The target was a PoNi-like cognate immunity protein from Bacillales, or possibly one domain of it. Its site combined helices bearing hydrophobic and charged side chains with neighbouring, largely polar loops.

Target sequence: MRDKLKDREYFDGYIDYQNQRIDKFEGLLEQLINEKGTEFKGVRTGKLSLVNFYLDKMNALYSLGAPVKEIKQLFPKIIQYFTDIWNKEGSYSNLLKIMSLAILFNISKGQLKGLLDLIKKEQLNDKLIDFLVQYIDSDWENNGSEYLFSNPYGYVQNIIEAENQNTALELLKVYLEKEWYKGHNDTGWYESHKGNKDIYSGYWSYESGAVAKILRLDDTQLREVPYYPYDLVHFEE

Starting sequence of the 78-residue minibinder: SLIFMLKELKKLLQEGDLKEALILFFDIMDEIQEEPASTRGGRYDFFDDDDDDDDVEDIVDALIDEFEDVYDEVKENN

Computed backbone of the complex, before any changes:
């Protein structure tokens, strides 16, 4: 178990529910495509829902302690659905999570080509996303001029610009302990571990893991720091 | 408006109008998932205010479950 707030029975039930919901929605989506074609507006809505369900499932699997290699097997489907529906007016949080996970799973530029083409075409203009993409695609020329959601992601600039690894590590730890959670207080998942409904899937800062990996930080001291996805950072094929 | 759409979905399922029910189901999902340009985090941030919104969410969940059961049953028999 990687999560410390809920037990195994909670996550087993959560994942069973998500599996059932994903299976039902994929079946319904396939029938909708057969009846109305791939360009019908409801198809986009269905794919959008499935991206969220798959990301919630991945989050819960990580929280449960599932092997990272098994969690990675879900990622191609997520890329496919997300690439079909994303534009720059869409979910920033899902884009950040997917780009961060792409780095952590060692996904190639070729496997992300469709999504990278969309990010370039839409001219997103975000410093954090461009930083992540440049790691995957060394020919990436975009340099964002701003952080679209500076609270909390603007703090990452301090980490990237740190003059040495020890300073970067200290700033990343501050980001995780002091900025990350409270900087998400406008999300539907904030405080979800406290509610009556079983909607909590885990609190994980995948971008913190991606930044640590890109900067090649010795992250031993972060292993027990809240929200830090240590096993993803150390994932090897 | 959402309550009206949910009542219409139930009627279509009870009458066995599966193609129209399927189309309406995804229209309801689109209505729930309204994408504000500034929202970074949650497409399922239903009803960002007060406790009153919980009743609508519970109705939606119940109808989604009923929809899938009735839809599968009618499809199997036809």
């Amino acid at each position: 178990m990687r999560d410390k707030l809920k037990d195994r029975e909670y996550f087993d039930g959560y994942i069973d529910y998500q599996n059932q919901r994903i299976d039902k929605f994929e079946g319904l989506l396939e029938q909708l495509i057969n009846e109305k074609g791939t360009e019908f507006k409801g198809v986009r809505t269905g794919k959008l829902s499935l991206v969220n369900f798959y990301l919630d499932k991945m989050n819960a699997l990580y929280s449960l302690g599932a092997p990272v290699k098994e969690i990675k097997q879900l990622f191609p489907k997520i890329i496919q659905y997300f690439t079909d529906i994303w534009n720059k007016e869409g979910s920033y949080s899902n884009l950040l999570k997917i780009m961060s996970l792409a780095i952590l799973f060692n996904i190639s530029k070729g496997q992300l080509k469709g999504l990278l083409d969309l990010i370039k075409k839409e001219q997103l203009n975000d410093k954090l996303i461009d930083f992540l993409v440049q790691y995957i695609d060394s020919d990436w020329e975009n340099n964002g001029s701003e952080y679209l959601f500076s609270n909390p992601y603007g703090y990452v600039q301090n980490i990237i610009e740190a003059e040495n690894q020890n300073t970067a590590l200290e700033l990343l730890k501050v980001y995780l302990e002091k900025e990350w959670y409270k900087g998400h207080n406008d999300t539907g998942w904030y405080e979800s571990h406290k509610g009556n409904k079983d909607i909590y899937s885990g609190y994980w800062s995948y971008e913190s893991g991606a930044v640590a990996k890109i900067l090649r930080l010795d992250d031993t001291q972060l292993r027990e720091v809240p929200y830090y996805p240590y096993d993803l950072v150390h994932f090897e094929e | 408006s959402l309550i009206f759409m949910l009542k219409e979905l139930k009627k279509l399922l009870q009458e066995g109008d599966l193609k129209e029910a399927l189309i309406l189901f995804f229209d309801i999902m689109d209505e729930i998932q309204e994408e504000p340009a500034s929202t970074r985090g949650g497409r399922y941030d239903f009803f960002d205010d007060d406790d009153d919104d919980d009743d609508v969410e519970d109705i939606v969940d119940a109808l989604i479950d009923e929809f899938e059961d009735v839809y599968d049953e009618v499809k199997e028999n036809n």

All structures and effects described here came from a structure prediction model, not from measurement, and real binding may differ. The starting design, which the model could not place on the target with confidence, served as the first running best.

The mutant combining Y71L and K75S, both in the binder's third helix, was predicted to bind more weakly than the start. It traded an aromatic ring and a positive charge for smaller side chains. Neither design had a reliable pose, so contacts offered no explanation, and neither substitution could be singled out.

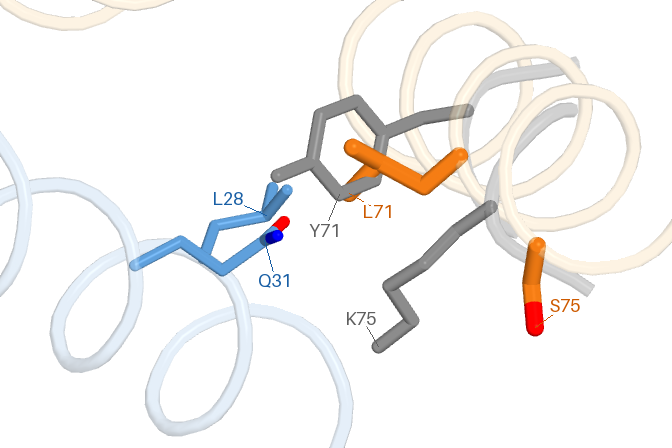
Y71L and K75S with target L28 and Q31, showing old side chains in gray, new ones in orange and target residues in blue. In every panel, a dashed line is a polar contact in that particular model; some don't hold up in repeat predictions, and the text doesn't count them.

F26A, in the second helix, also weakened predicted binding. Alanine removed a large hydrophobic surface, but with the binder's position still uncertain, no particular lost contact could be identified.

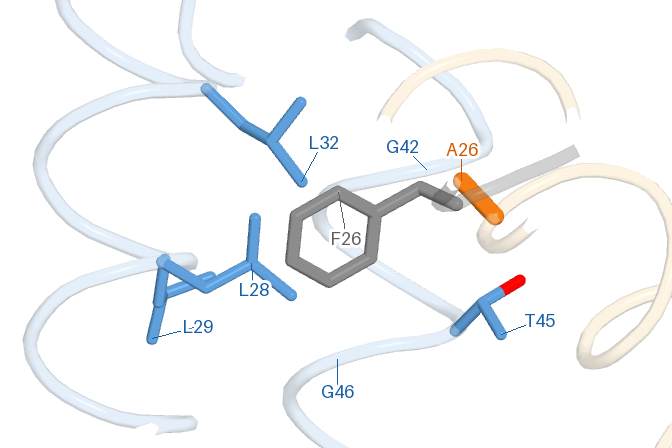
F26A with target L28, L29, L32, G42, T45 and G46.

One turn along that helix, M29A was likewise expected to bind more weakly. A long, flexible nonpolar side chain became a methyl group, and again there was no dependable pose to interpret.

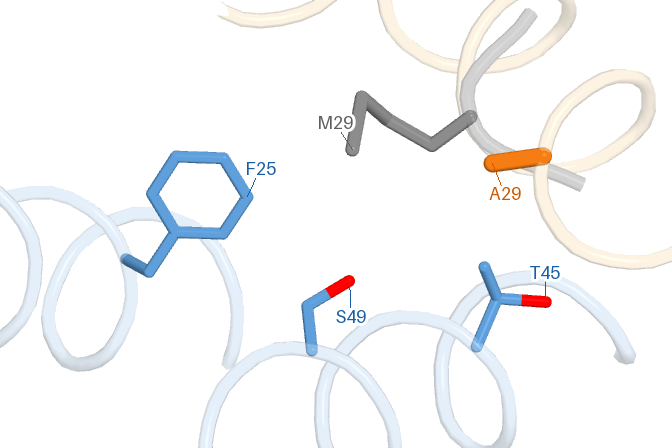
M29A with target F25, T45 and S49.

For E35I, in the loop after the second helix, the prediction was weaker binding too. Replacing the acid with a branched hydrocarbon left the placement unresolved, and the starting design remained the running best.

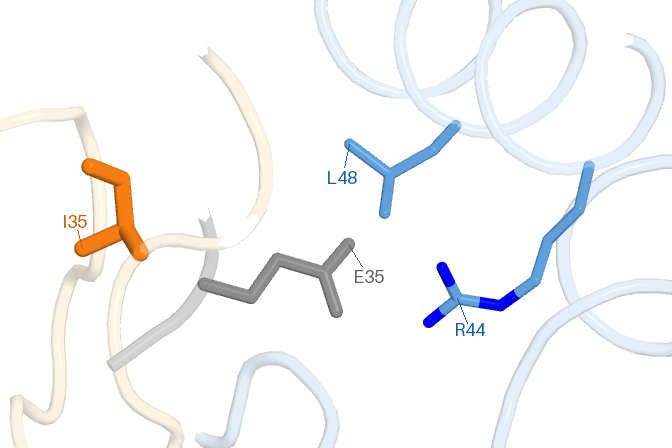
E35I with target R44 and L48.

The D53Q mutant, altered near the beginning of the third helix, was predicted to bind more tightly. The binder now adopted a credible pose, with its Q53 resting against target G188 and I199. The position lay in a long run of aspartates, so a neutral amide may have eased charge repulsion while reaching farther toward the target loops. This mutant became the running best.

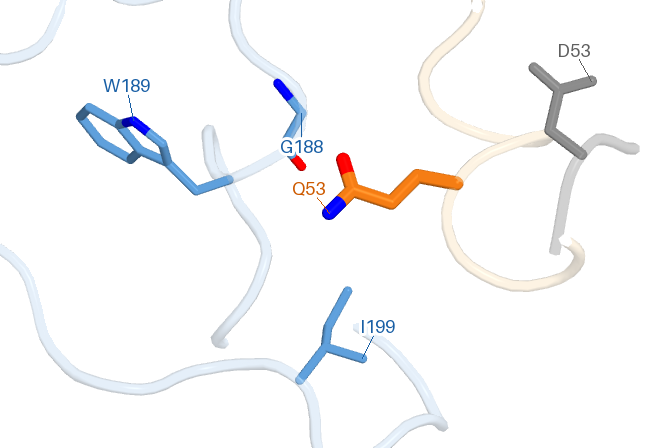
D53Q with target G188, W189 and I199, the earlier binder superimposed on the mutant's pose.

On this background, E35I left predicted binding about the same. Neither glutamate nor isoleucine held a persistent contact with the target. Elsewhere, binder F26 gained contact with target G42 and binder A37 with target E89, to no net benefit, and the substitution was not kept.

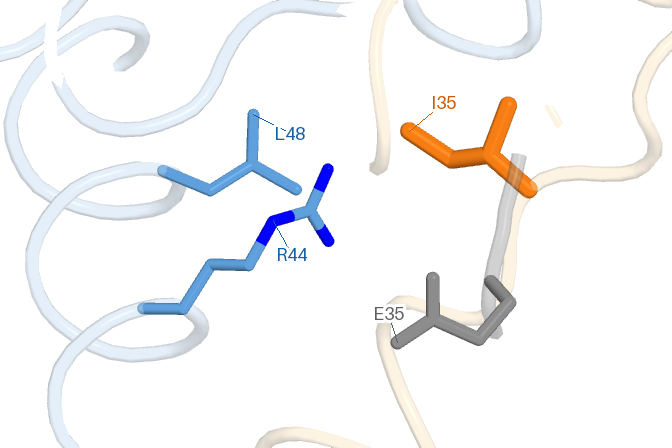
E35I on the D53Q background, with target R44 and L48.

With F67Y, in the third helix, the binder was predicted to bind much more weakly. Its phenylalanine had lain against target L28, whereas the tyrosine mutant could no longer be placed reliably. The rings differ only by a hydroxyl, which suggested that this spot lacked either the room or a hydrogen-bonding partner for a polar group.

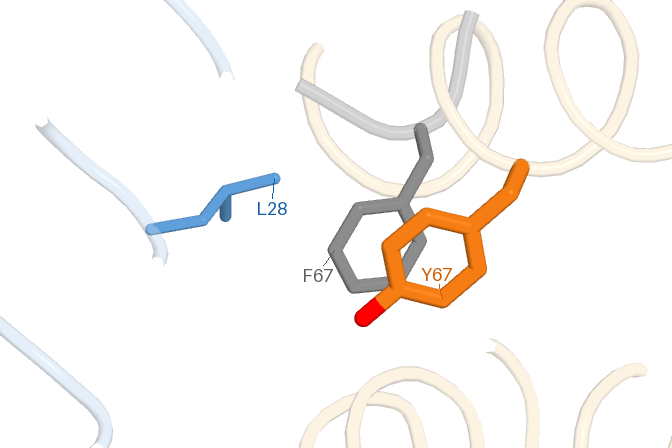
F67Y with target L28.

The loop substitution D45N made little difference to predicted binding. The binder's aspartate had only grazed target D186, T187 and G188, and asparagine formed no lasting contact. The charge at this marginal position apparently mattered little, and the running best stood.

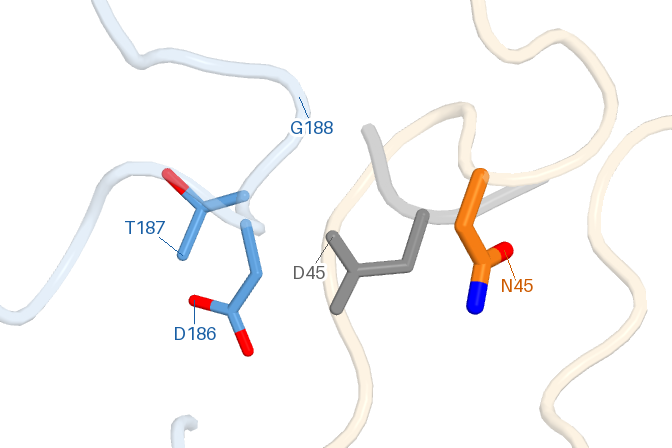
D45N with target D186, T187 and G188.

The double mutant carrying D54K and E68M, both in the third helix, was predicted to bind far more tightly. Binder position 54 moved from target K197 to target S192 and I199. At binder position 68, glutamate had touched target K24 and L28, while methionine extended this to target R21 and F25. Methionine plausibly suited a patch formed by a leucine, an aromatic ring and the hydrocarbon stems of basic residues, where a carboxylate would be costly to bury.

The pose also shifted. Binder F26 gained target G42, and binder Q33 gained target T45 and L48. Contacts were lost between binder F25 and target L28, binder F26 and target L29, and binder M29 and target F25. The improvement could not be divided between the substitutions, and both joined D53Q in the running best.

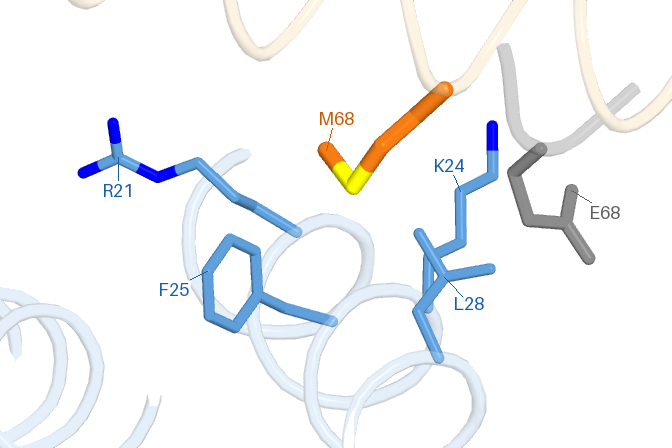
E68M with target R21, K24, F25 and L28.

Pairing I3E in the first helix with Y71F in the third gave essentially unchanged predicted binding. Binder position 3 had no sustained target contact in either form. Binder F71 still leaned on target L28 but lacked the tyrosine's hydrogen bond to target Q31, and binder R40 lost its hydrogen bond to target H184. The pair was not carried forward.

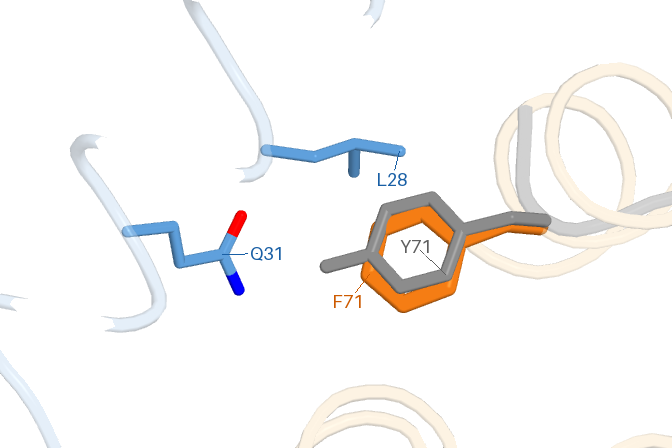
Y71F, from the mutant also carrying I3E, with target L28 and Q31.

M29L was expected to bind about as tightly as the running best. The binder's methionine had brushed target T45 and S49, whereas leucine settled against target F25, and the salt bridge from binder D72 to target K24 disappeared. Either sizeable nonpolar side chain seemed adequate here, and methionine stayed.

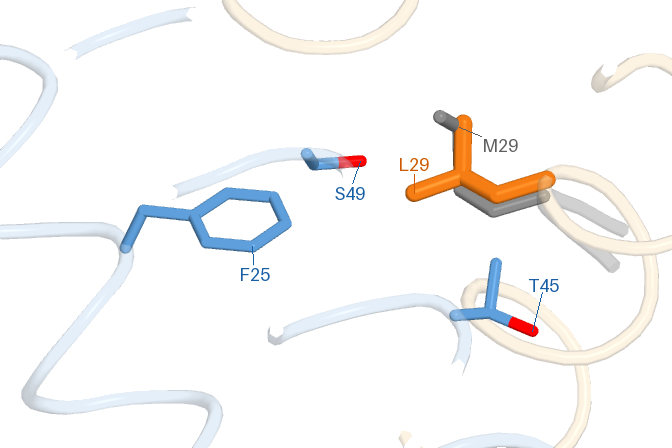
M29L with target F25, T45 and S49.

Predicted binding became far weaker with F26D. The binder's phenylalanine had nestled among target F25, L28, L32, G42 and G46, where the glycines presumably left room for a ring beside the hydrophobic side chains. With aspartate, no trustworthy pose remained. A short, charged residue could neither fill that space nor readily shed its water. Together with the earlier alanine result, this pointed to a need for nonpolar bulk.

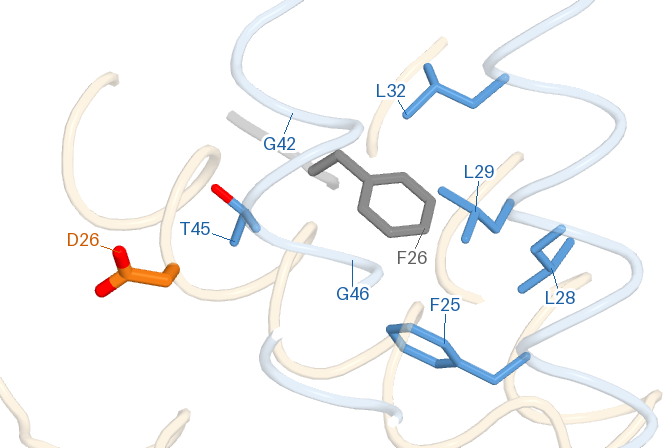
F26D overlaid on the earlier design's pose, with target F25, L28, L29, L32, G42, T45 and G46.

The D65L mutant, changed in the third helix, was also predicted to bind much more weakly. Leucine still touched target Y17 but could not reproduce the aspartate's hydrogen bond to it. Binder Q33, R40 and M68 lost their respective contacts with target T45, H184 and R21. These scattered losses suggested that the aspartate helped to set the binder's alignment, a role that greater hydrophobicity could not replace.

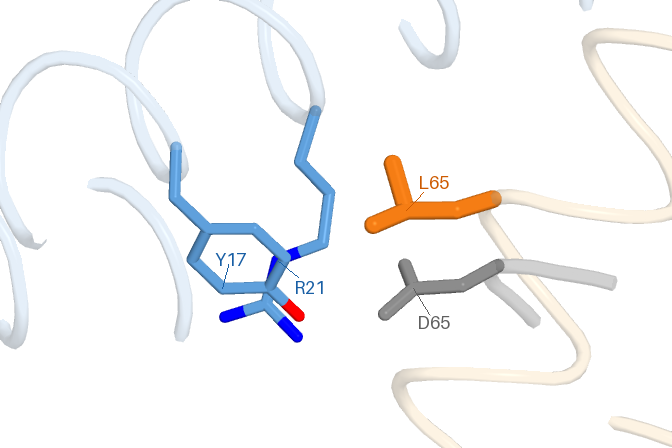
D65L with target Y17 and R21.

Y71F alone produced no appreciable change in predicted binding and was not retained. The binder's ring kept its contact with target L28 while the hydrogen bond to target Q31 vanished. The hydroxyl thus appeared dispensable, perhaps because water could satisfy the glutamine equally well.

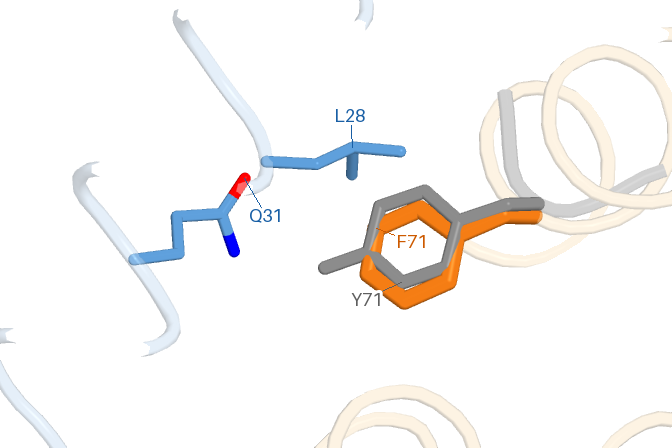
Y71F alone, with target L28 and Q31.

A mutant with D50G in the loop and D72E in the third helix was predicted to bind much like the running best. Binder position 50 made no stable target contact before or after, and the longer E72 gave up the salt bridge to target K24. Binder R40 exchanged its hydrogen bond to target H184 for bonds to the backbone of target S93 and N151. These polar links seemed individually expendable, and neither substitution was adopted.

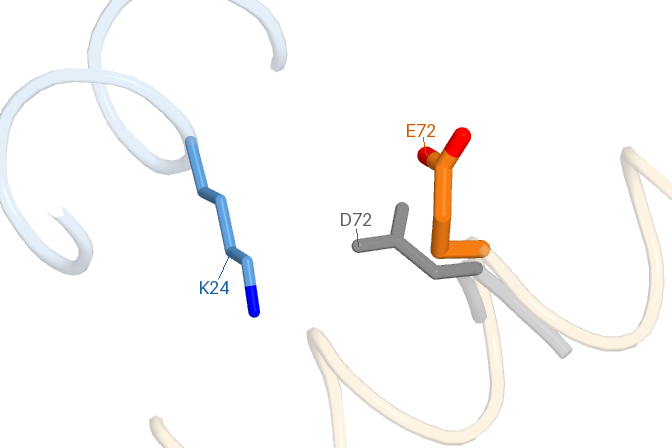
D72E, from the mutant also carrying D50G, with target K24.

K54S left the expected binding strength about where it was. The binder's lysine had rested on target S192 and I199, whereas serine hydrogen-bonded to target K197, and binder D52 and D55 formed salt bridges with that same residue. Lysine was therefore apparently not essential, although this did not settle whether removing the original aspartate had helped. The running best was unchanged.

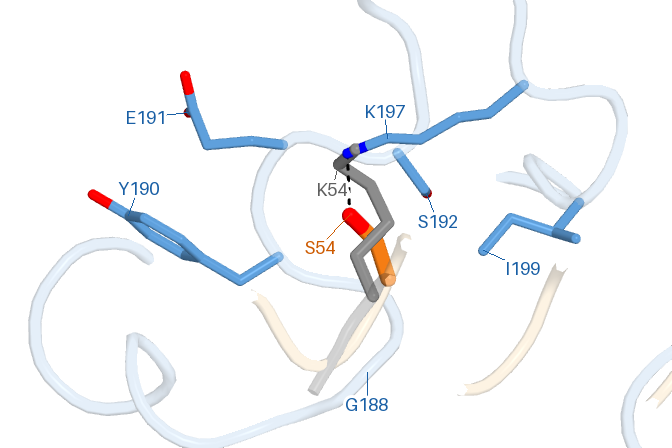
K54S with target G188, Y190, E191, S192, K197 and I199.

The best design overall carried D53Q, D54K and E68M. It had a confidently modelled interface and was predicted to bind far more tightly than the start.

Final sequence: SLIFMLKELKKLLQEGDLKEALILFFDIMDEIQEEPASTRGGRYDFFDDDDDQKDVEDIVDALIDEFMDVYDEVKENN

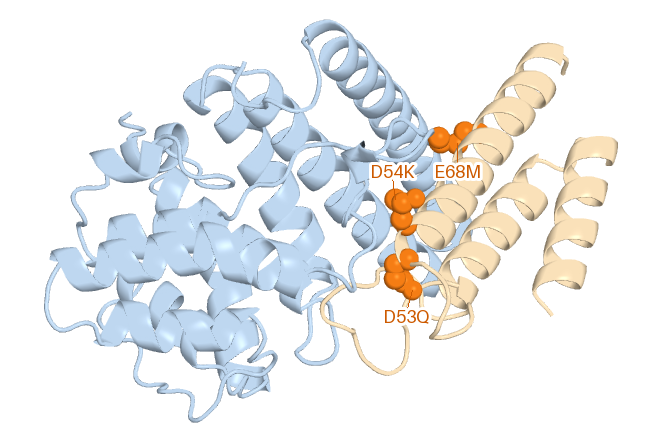
The whole final complex, with the target in pale blue, the binder in pale orange and side chains that differ from the start as orange spheres.

For this target, the predictions favored a hydrophobic centre over target F25, L28 and L32, supplied chiefly by the binder's F26, F67 and M68 with support from its L22, F25 and I64. Binder positions 26 and 67 did best with phenylalanine, while methionine at 68 was favored only as part of a pair. Position 29 accepted methionine or leucine, and position 71 either tyrosine or phenylalanine.

Around that centre, the predictions favored binder D65 hydrogen-bonded to target Y17, and glutamine over aspartate at binder position 53, although Q53 was no longer a notable contact in the final pose. Binder position 54 tolerated lysine or serine. Salt bridges from binder K19, D30, R40, R43, D61 and D69 to target E35, K41, D186, D56, R21 and K24, respectively, lined the modelled interface, but these positions went untested. The changes most to be avoided were a small, charged residue at binder position 26, an added hydroxyl at 67 and a nonpolar replacement for the hydrogen-bonding aspartate at 65.